# Mutating a minibinder against a Schlafen AlbA-2 domain-containing protein

The target was a Schlafen AlbA-2 domain-containing protein from Bacteroidota.

Target sequence: MKLTEQDIKSIAQSGEGYNAEFKISVPSKVRELAGEVCAFANAAGGVVLLGVDDNNEIKGIEISSSKRSAIQNALTGLNPHLYCPFYFVEVGGKQVGVIDVPSGLQKPYTVSGAIYIRQGANSQKITSVGQMRDFFQQSGRIYFDEGSCNEFSIENDFDIGFF

Starting binder: SNEEKRLRIRLKFKDGKVFEFVVENKKEDELINLALIRILEHMYANRFYSLSDVSIIGKLENPESPEEGERIMRKIIEKLKQ

In silico complex, binder last:
């Protein structure tokens, strides 16, 4: 269900946090929004409010149709796909953009080949194998056996047409 | 697509389980990261925590040169060892 005007006022008053990110304007690199969305999808979900400044004040935003399309296209870069509603709500005569991100059911989610996670009120890109191992270990599935020899067996198939 | 690289990976674990998957991406570094994520995901989901527990075979579809697939696979393996 879409956020109401009162919901947005309440979220803005509470400030940025684990489940909320504020942007006064659309980033020049629209893909940065996809990273934030990915982090929420890998966590408990959250919202991005467009038109809210660093002082938690609702300033409003006007977004061209081409920029709205660019945002939608960036969000389709989530892998696997996750539907994240993107809409506007009028608050005190000002338009606020809302990206509503559910907690993903098919974790981990990636954007541009990378996992993003929430760290407090910030989103962090994970690219190193060590960080990837930490992510999977912290998910409660498994830990790496630190007492084992870490030798690695590799088979590279050079035959064309195998598979 | 004609612009995307497709890397097919087969994992064989010590207990005999075999998994295959494909990663696709236009950029090599992103393709490598996706492969790393999926390899680690399969290892952890199946309770294999040491690289000595898995054999990894990769094949790049339609490589631009005969060496491209091997080079990509060596990068993946090198990163897994770190």
């Amino acid at each position: 269900m879409k956020l109401t005007e009162q919901d947005i006022k309440s979220i803005a008053q509470s400030g940025e946090g684990y489940n909320a990110e504020f942007k006064i304007s659309v980033p020049s690199k629209v893909r940065e929004l996809a990273g934030e969305v990915c982090a929420f999808a890998n966590a408990a979900g959250g919202v991005v409010l467009l038109g809210v400044d660093d002082n938690n004040e609702i300033k409003g935003i006007e977004i061209s149709s081409s920029k709205r399309s660019a945002i939608q296209n960036a969000l389709t870069g989530l892998n696997p796909h996750l539907y994240c509603p993107f809409y506007f709500v009028e608050v005190g005569g000002k338009q606020v953009g809302v990206i509503d991100v559910p907690s993903g059911l098919q974790k981990p989610y990636t954007v541009s080949g990378a996992i993003y996670i929430r760290q407090g009120a910030n989103s962090q890109k994970i690219t190193s194998v060590g960080q990837m191992r930490d992510f999977f270990q912290q998910s409660g599935r498994i830990y790496f056996d630190e007492g084992s020899c870490n030798e690695f067996s590799i088979e590279n198939d050079f035959d064309i047409g195998f598979f | 697509s004609n612009e995307e690289k497709r890397l097919r990976i087969r994992l064989k674990f010590k207990d005999g389980k075999v998994f295959e998957f494909v990663v696709e991406n236009k950029k090599e570094d992103e393709l490598i990261n996706l492969a790393l994520i999926r390899i680690l995901e399969h290892m952890y989901a199946n309770r294999f925590y040491s690289l000595s527990d898995v054999s990894i075979i990769g094949k790049l579809e339609n490589p631009e040169s005969p060496e491209e697939g091997e080079r990509i696979m060596r990068k993946i393996i090198e990163k897994l060892k770190q």

All structures and binding effects were computed rather than measured, and may be mistaken.

1. The pair p.Asn33His + p.Ser50His was predicted to impair binding relative to the starting design, the first reference. Asn33, in the binder's first helix, had packed on target Met132, while loop residue Ser50 only grazed target Cys149 and Glu151. The variant could not be placed reliably on the target, so neither histidine could be singled out. Both were dropped.

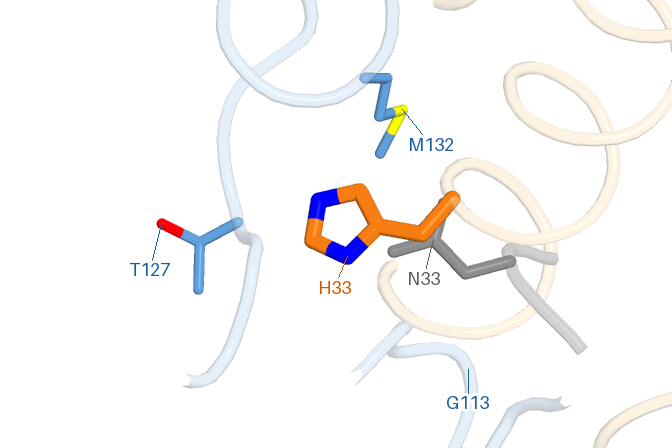
The p.Asn33His site near target Gly113, Thr127 and Met132, with the old side chain gray, the new one orange and target residues blue. Each close-up shows one of several predicted models, with close polar atoms joined by dashes; some don't hold up in repeat predictions, and the text doesn't count them.

2. After p.Tyr44Leu + p.Leu51Gln, modelled binding was reduced. Binder Tyr44, in the first helix, had covered target Arg133, Phe136, Gln137 and Ile142. In a shifted pose, leucine reached target Phe144 but lost Arg133 and Gln137. Binder position 51 traded its packing on target Phe152 for glancing contacts with Asp145 and Ser148. Either loss could have mattered, and the reference stayed.

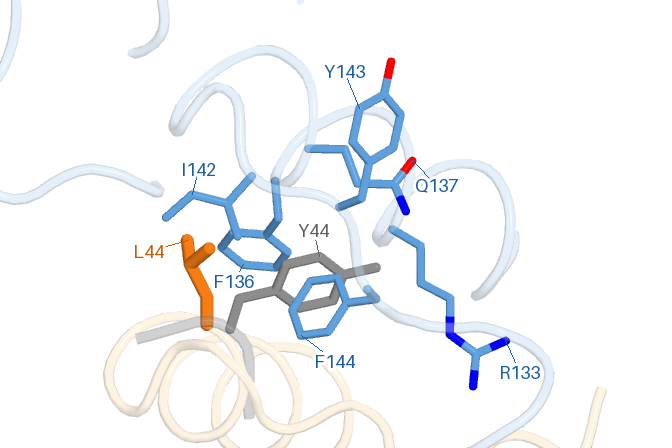
The p.Tyr44Leu site with target Arg133, Phe136, Gln137, Ile142 and Phe144.

3. The p.Glu20Lys variant was predicted to associate about as readily as the reference. Glu20, on the binder's second strand, had brushed target Phe163, and after a change of pose lysine brushed target Phe152 and Asp157. Such marginal contact probably left the charge reversal little to act on. It was not kept.

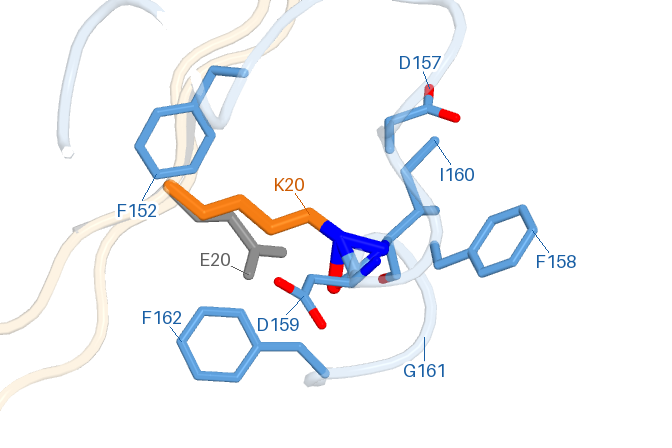
The p.Glu20Lys site near target Phe152 and Asp157, with the old binder superposed on the new pose.

4. For p.Glu20Leu + p.Ile57Asn, binding was expected to fall sharply. Ile57, on the binder's third strand, had packed against target Phe163, which binder Glu20 scarcely reached. No dependable pose emerged, so there were no new contacts to explain the loss or divide it between the mutations. The pair was discarded.

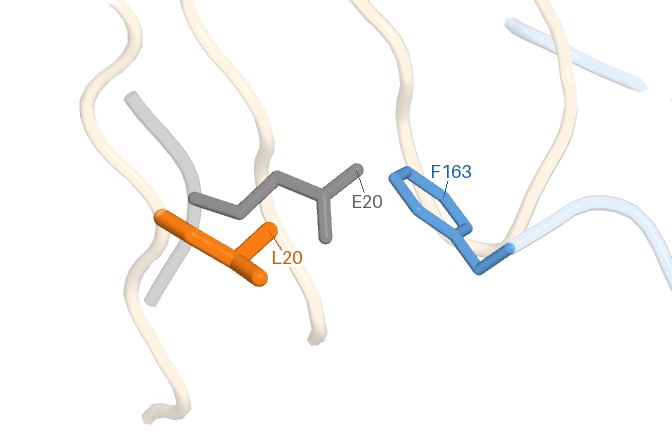
The p.Glu20Leu site beside target Phe163, with the variant superposed on the earlier pose.

5. Carrying p.Glu41Gln, the binder improved on the reference in predicted binding. Glu41, in its first helix, had rested on target Phe136; glutamine kept that contact and added target Pro108 as the pose shifted. A neutral amide is cheaper to desolvate than a carboxylate, which plausibly suited these nonpolar neighbours. This variant became the reference.

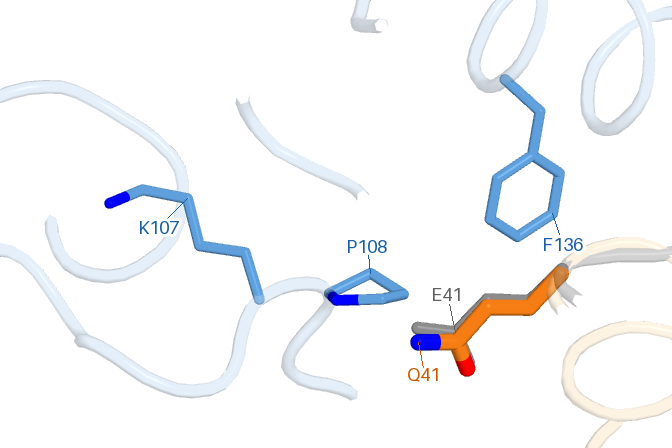
The p.Glu41Gln site with target Lys107, Pro108 and Phe136, the old binder overlaid on the new pose.

6. The combination p.Ser55Phe + p.Ile57Trp was computed to be a probable wash. On the binder's third strand, Phe55 found target Phe163 where serine had no steady partner, and Trp57 added target Gly161 to isoleucine's contact with Phe158. The pose moved, and binder Gln41 gained packing on target Ile142 and Phe144 and a hydrogen bond to the Tyr143 backbone. The extra contacts brought no evident benefit, and neither mutation was retained.

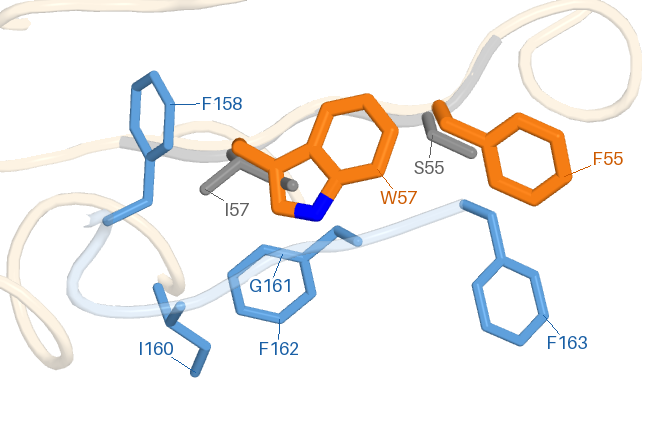
The p.Ser55Phe + p.Ile57Trp sites with target Phe158, Gly161 and Phe163.

7. With p.Leu36Thr + p.His42Val, predicted binding declined. Leu36, in the binder's first helix, had packed on target Val129 and Met132, which the shorter, more polar threonine hardly reached. In the altered pose, binder Val42 and Phe19 gained target Phe144 and binder Arg38 hydrogen-bonded to target Asn79, but binder Asn33 and Leu34 lost target Met132 and Gly113, respectively. The lost helix packing may have outweighed the gains. The reference stood.

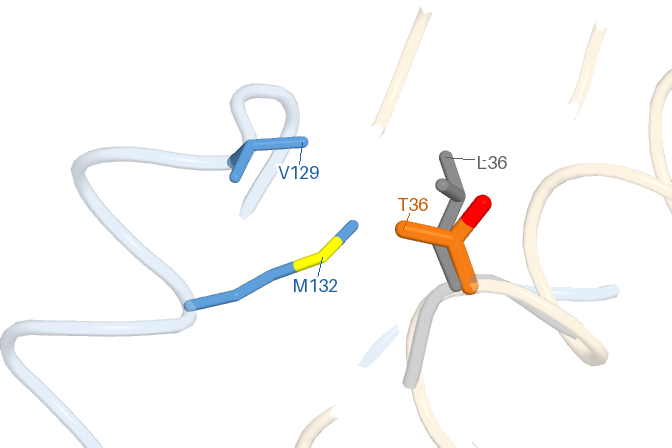
The p.Leu36Thr site facing target Val129 and Met132.

8. For p.Phe19Ala, binding was expected to hold. Neither side chain at this second-strand position touched the target steadily, which probably explained the tolerance. Elsewhere, binder Ile37 gained target Ala114 and binder Arg38 hydrogen-bonded to target Asn79, while binder Asn33 lost target Met132. The mutation was not carried forward.

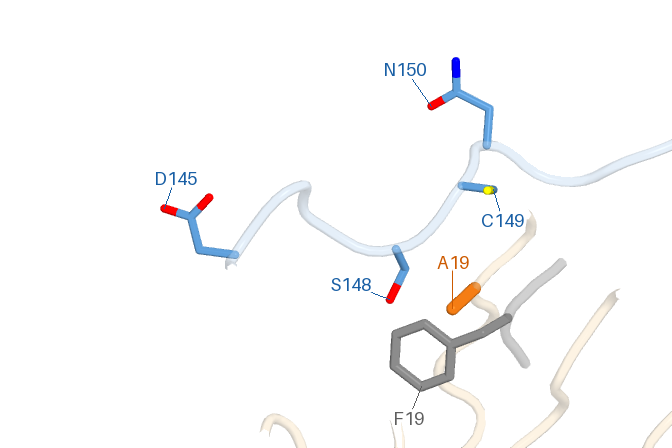
The p.Phe19Ala site with target Asp145, Ser148, Cys149 and Asn150.

9. The p.Arg8Lys + p.Leu51Phe variant was modelled as binding about as well as the reference. Lysine lost the faint contact of Arg8, on the binder's first strand, with target Phe158, and loop position 51 had no steady partner before or after. A shift brought binder His42 onto target Phe144 and binder Ile77 onto target Phe163, but took binder Ile57 and Lys59 off Phe158. These changes may have cancelled, and the reference was unchanged.

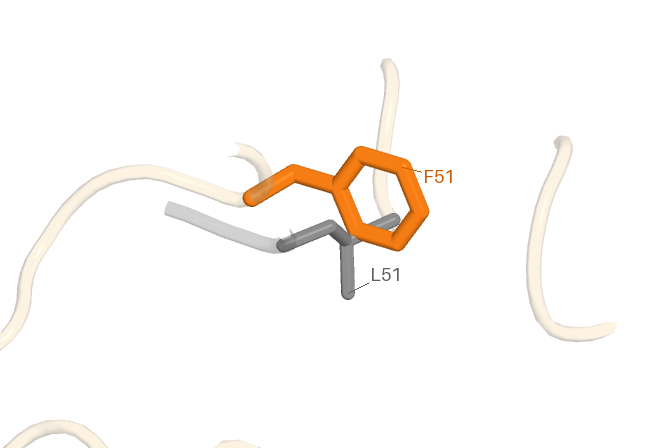
The p.Leu51Phe site, with no target residue near enough to draw.

10. Carrying p.Tyr44Leu alone, the binder was severely impaired in predicted binding. Its Tyr44 had lain across target Arg133, Phe136 and Gln137, and with leucine no convincing pose remained. This isolated one mutation from variant 2, albeit on a newer reference, and suggested that this target helix needed a broad aromatic face that a branched aliphatic side chain could not supply. Tyrosine stayed.

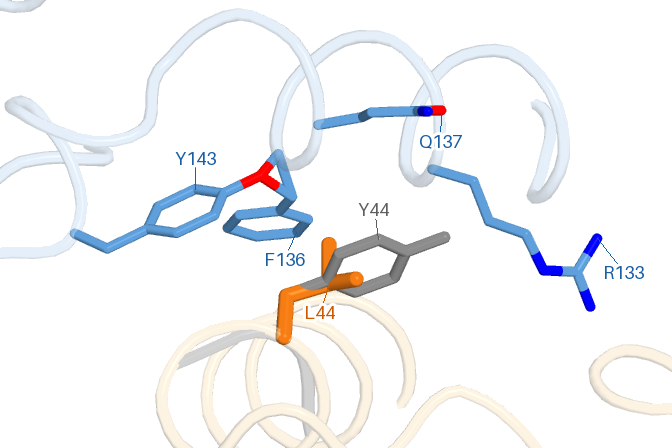
The p.Tyr44Leu site with target Arg133, Phe136 and Gln137, the variant overlaid on the earlier pose.

11. The mutation p.Gln41Phe came out of the calculation as a probable impairment. Phenylalanine packed on target Pro108 and Phe136 just as glutamine had, so the contacts did not explain the loss. The site may have preferred a slimmer, neutral polar side chain to a rigid ring. The binder kept Gln41.

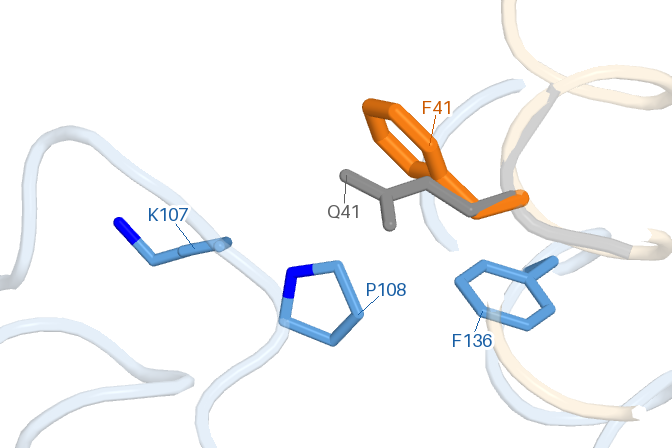
The p.Gln41Phe site with target Lys107, Pro108 and Phe136, the old binder superposed on the new pose.

12. After p.Glu20Lys + p.Ile57Glu, modelled binding improved. Binder Lys20 packed on target Phe162 where glutamate had no steady partner, while position 57 gave up target Phe158 and only skimmed Phe163. In the new pose, binder Arg8 also met Phe162, binder Ile37 gained target Ala114, and binder Arg38 hydrogen-bonded to the target's Asn79 backbone. Binder Asn33, Leu34 and Lys59 lost contacts. Lysine's long, cationic side chain can suit an aromatic ring, but it had made no difference alone in variant 3, so the gain may have depended on Glu57 or the Gln41 background. Both mutations entered the reference.

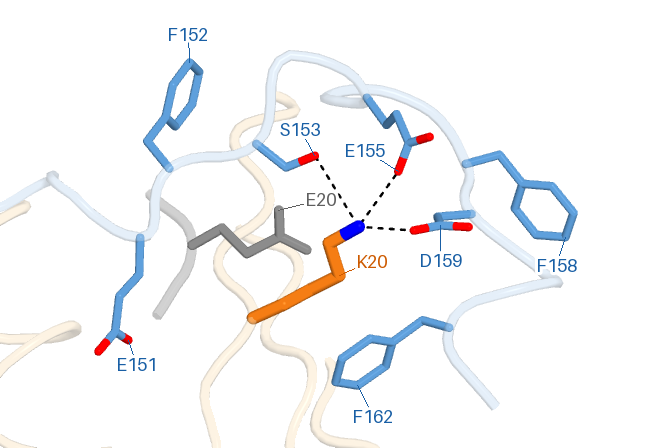
The p.Glu20Lys site with target Phe152, Asp159 and Phe162.

13. For p.Leu36Phe + p.Gln41Leu, binding was expected to fall steeply. Binder Phe36 added target Ser128 to the existing Val129 contact. Binder Leu41 kept target Pro108 but exchanged Phe136 for Met132, Ile142 and Phe144. Despite some gains elsewhere, the shifted pose pulled binder Ile37 off target Thr110 and Met132 and broke binder Arg38's bond to the target's Asn79 backbone. The helix was probably seated less well, though either mutation could have been responsible. Neither was kept.

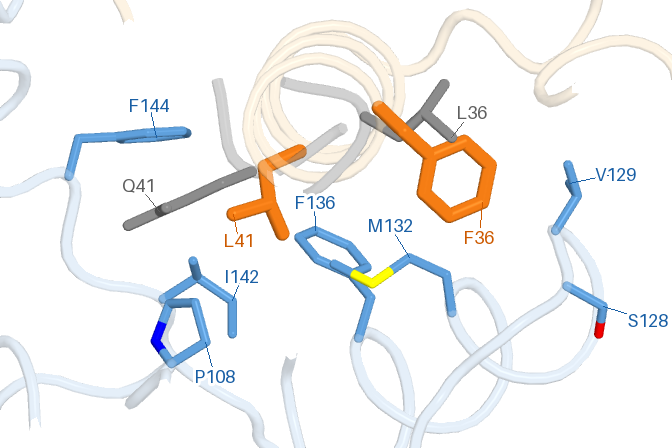
The p.Leu36Phe + p.Gln41Leu sites with target Pro108, Val129, Met132, Phe136 and Phe144.

14. Carrying p.Phe21Leu + p.Tyr44Trp, the binder was essentially unchanged in predicted binding. Its Trp44 packed on target Phe136 and Gln137 as tyrosine had, consistent with a need for an aromatic ring. Second-strand position 21 still only grazed target Phe162, and binder Gln82 gained a backbone hydrogen bond to target Arg133. The reference remained.

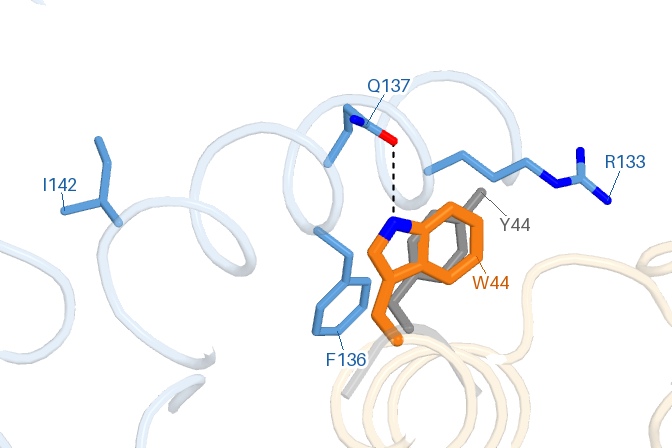
The p.Tyr44Trp site with target Arg133, Phe136, Gln137 and Ile142.

15. The p.Phe21Glu + p.Leu40Met variant was predicted to make little difference. In the binder's first helix, Met40 preserved leucine's packing on target Met132, Arg133 and Phe136 and added Val129, apparently serving the same hydrophobic role. Binder Glu21, like phenylalanine, hardly met target Phe162. Binder Asn33 regained Met132 and binder Gln82 made its backbone bond to Arg133, but the variant was not adopted.

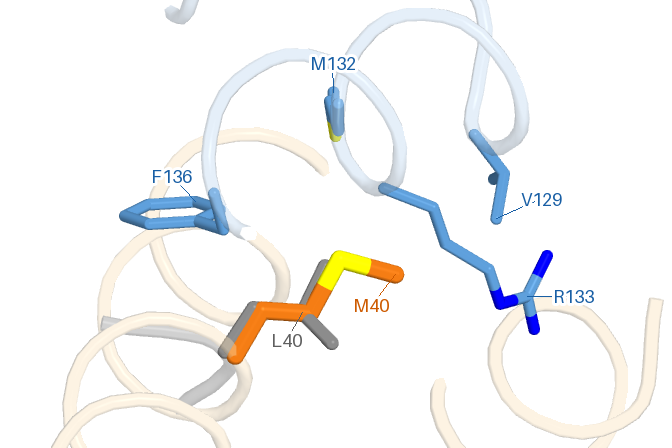
The p.Leu40Met site with target Val129, Met132, Arg133 and Phe136.

16. After p.Asn25Leu + p.Lys79Leu, computed binding rose. Leu25, on the binder's second strand, packed on target Ser112, whereas asparagine had made no steady contact. Position 79, in its second helix, only brushed target Val129 before and after, and the backbone bond from binder Gln82 to target Arg133 appeared again. That bond had accompanied unchanged outcomes, making the new packing a likelier explanation, although neither mutation was tested alone. Both were kept.

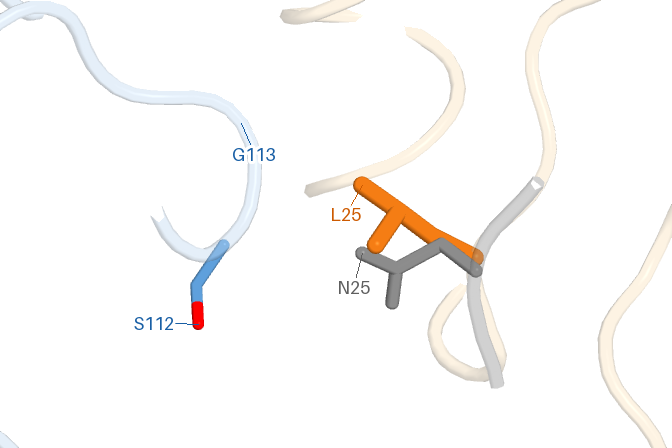
The p.Asn25Leu site beside target Ser112 and Gly113.

The best design overall carried p.Glu20Lys + p.Asn25Leu + p.Glu41Gln + p.Ile57Glu + p.Lys79Leu. It was predicted to bind far better than the starting design, with a confidently modelled interface.

Final binder: SNEEKRLRIRLKFKDGKVFKFVVELKKEDELINLALIRILQHMYANRFYSLSDVSIEGKLENPESPEEGERIMRKIIELLKQ

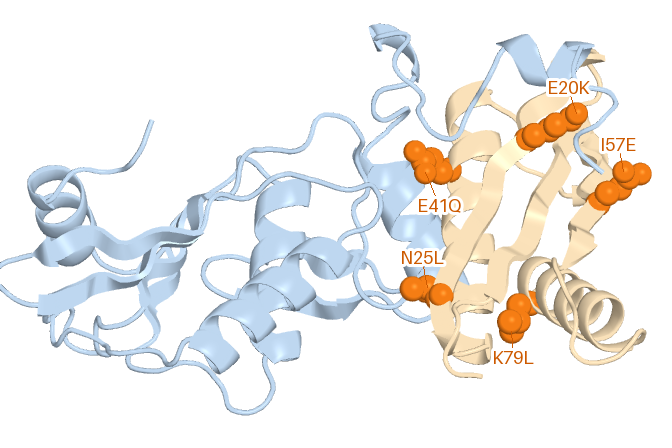
The whole final complex, with the target pale blue, the binder pale orange and the side chains that differ from the start as orange spheres.

The predictions favored a binder whose first helix laid hydrophobic side chains, Leu36, Ile37 and Leu40, across the target surface formed by Ile115, Val129, Met132 and Phe136, with methionine tolerated at 40. They called for an aromatic ring at binder position 44, tyrosine or tryptophan, against target Phe136 and Gln137. At 41 they preferred neutral, polar glutamine beside target Pro108 and Phe136. Binder Arg38 added hydrogen bonds to target Asn79 and the Pro108 backbone.

Around that helix, the predictions favored two pairs of binder residues: Lys20 with Glu57, facing target Phe162 and Phe163, and Leu25, on target Ser112, with Leu79. They argued against leucine at 44 and glutamate or phenylalanine at 41. Threonine or phenylalanine at 36, leucine at 41, histidine at 33 and asparagine at 57 were also suspect, though each was tried only in a pair. Extra aromatic bulk on the third strand added contacts without improving predicted binding.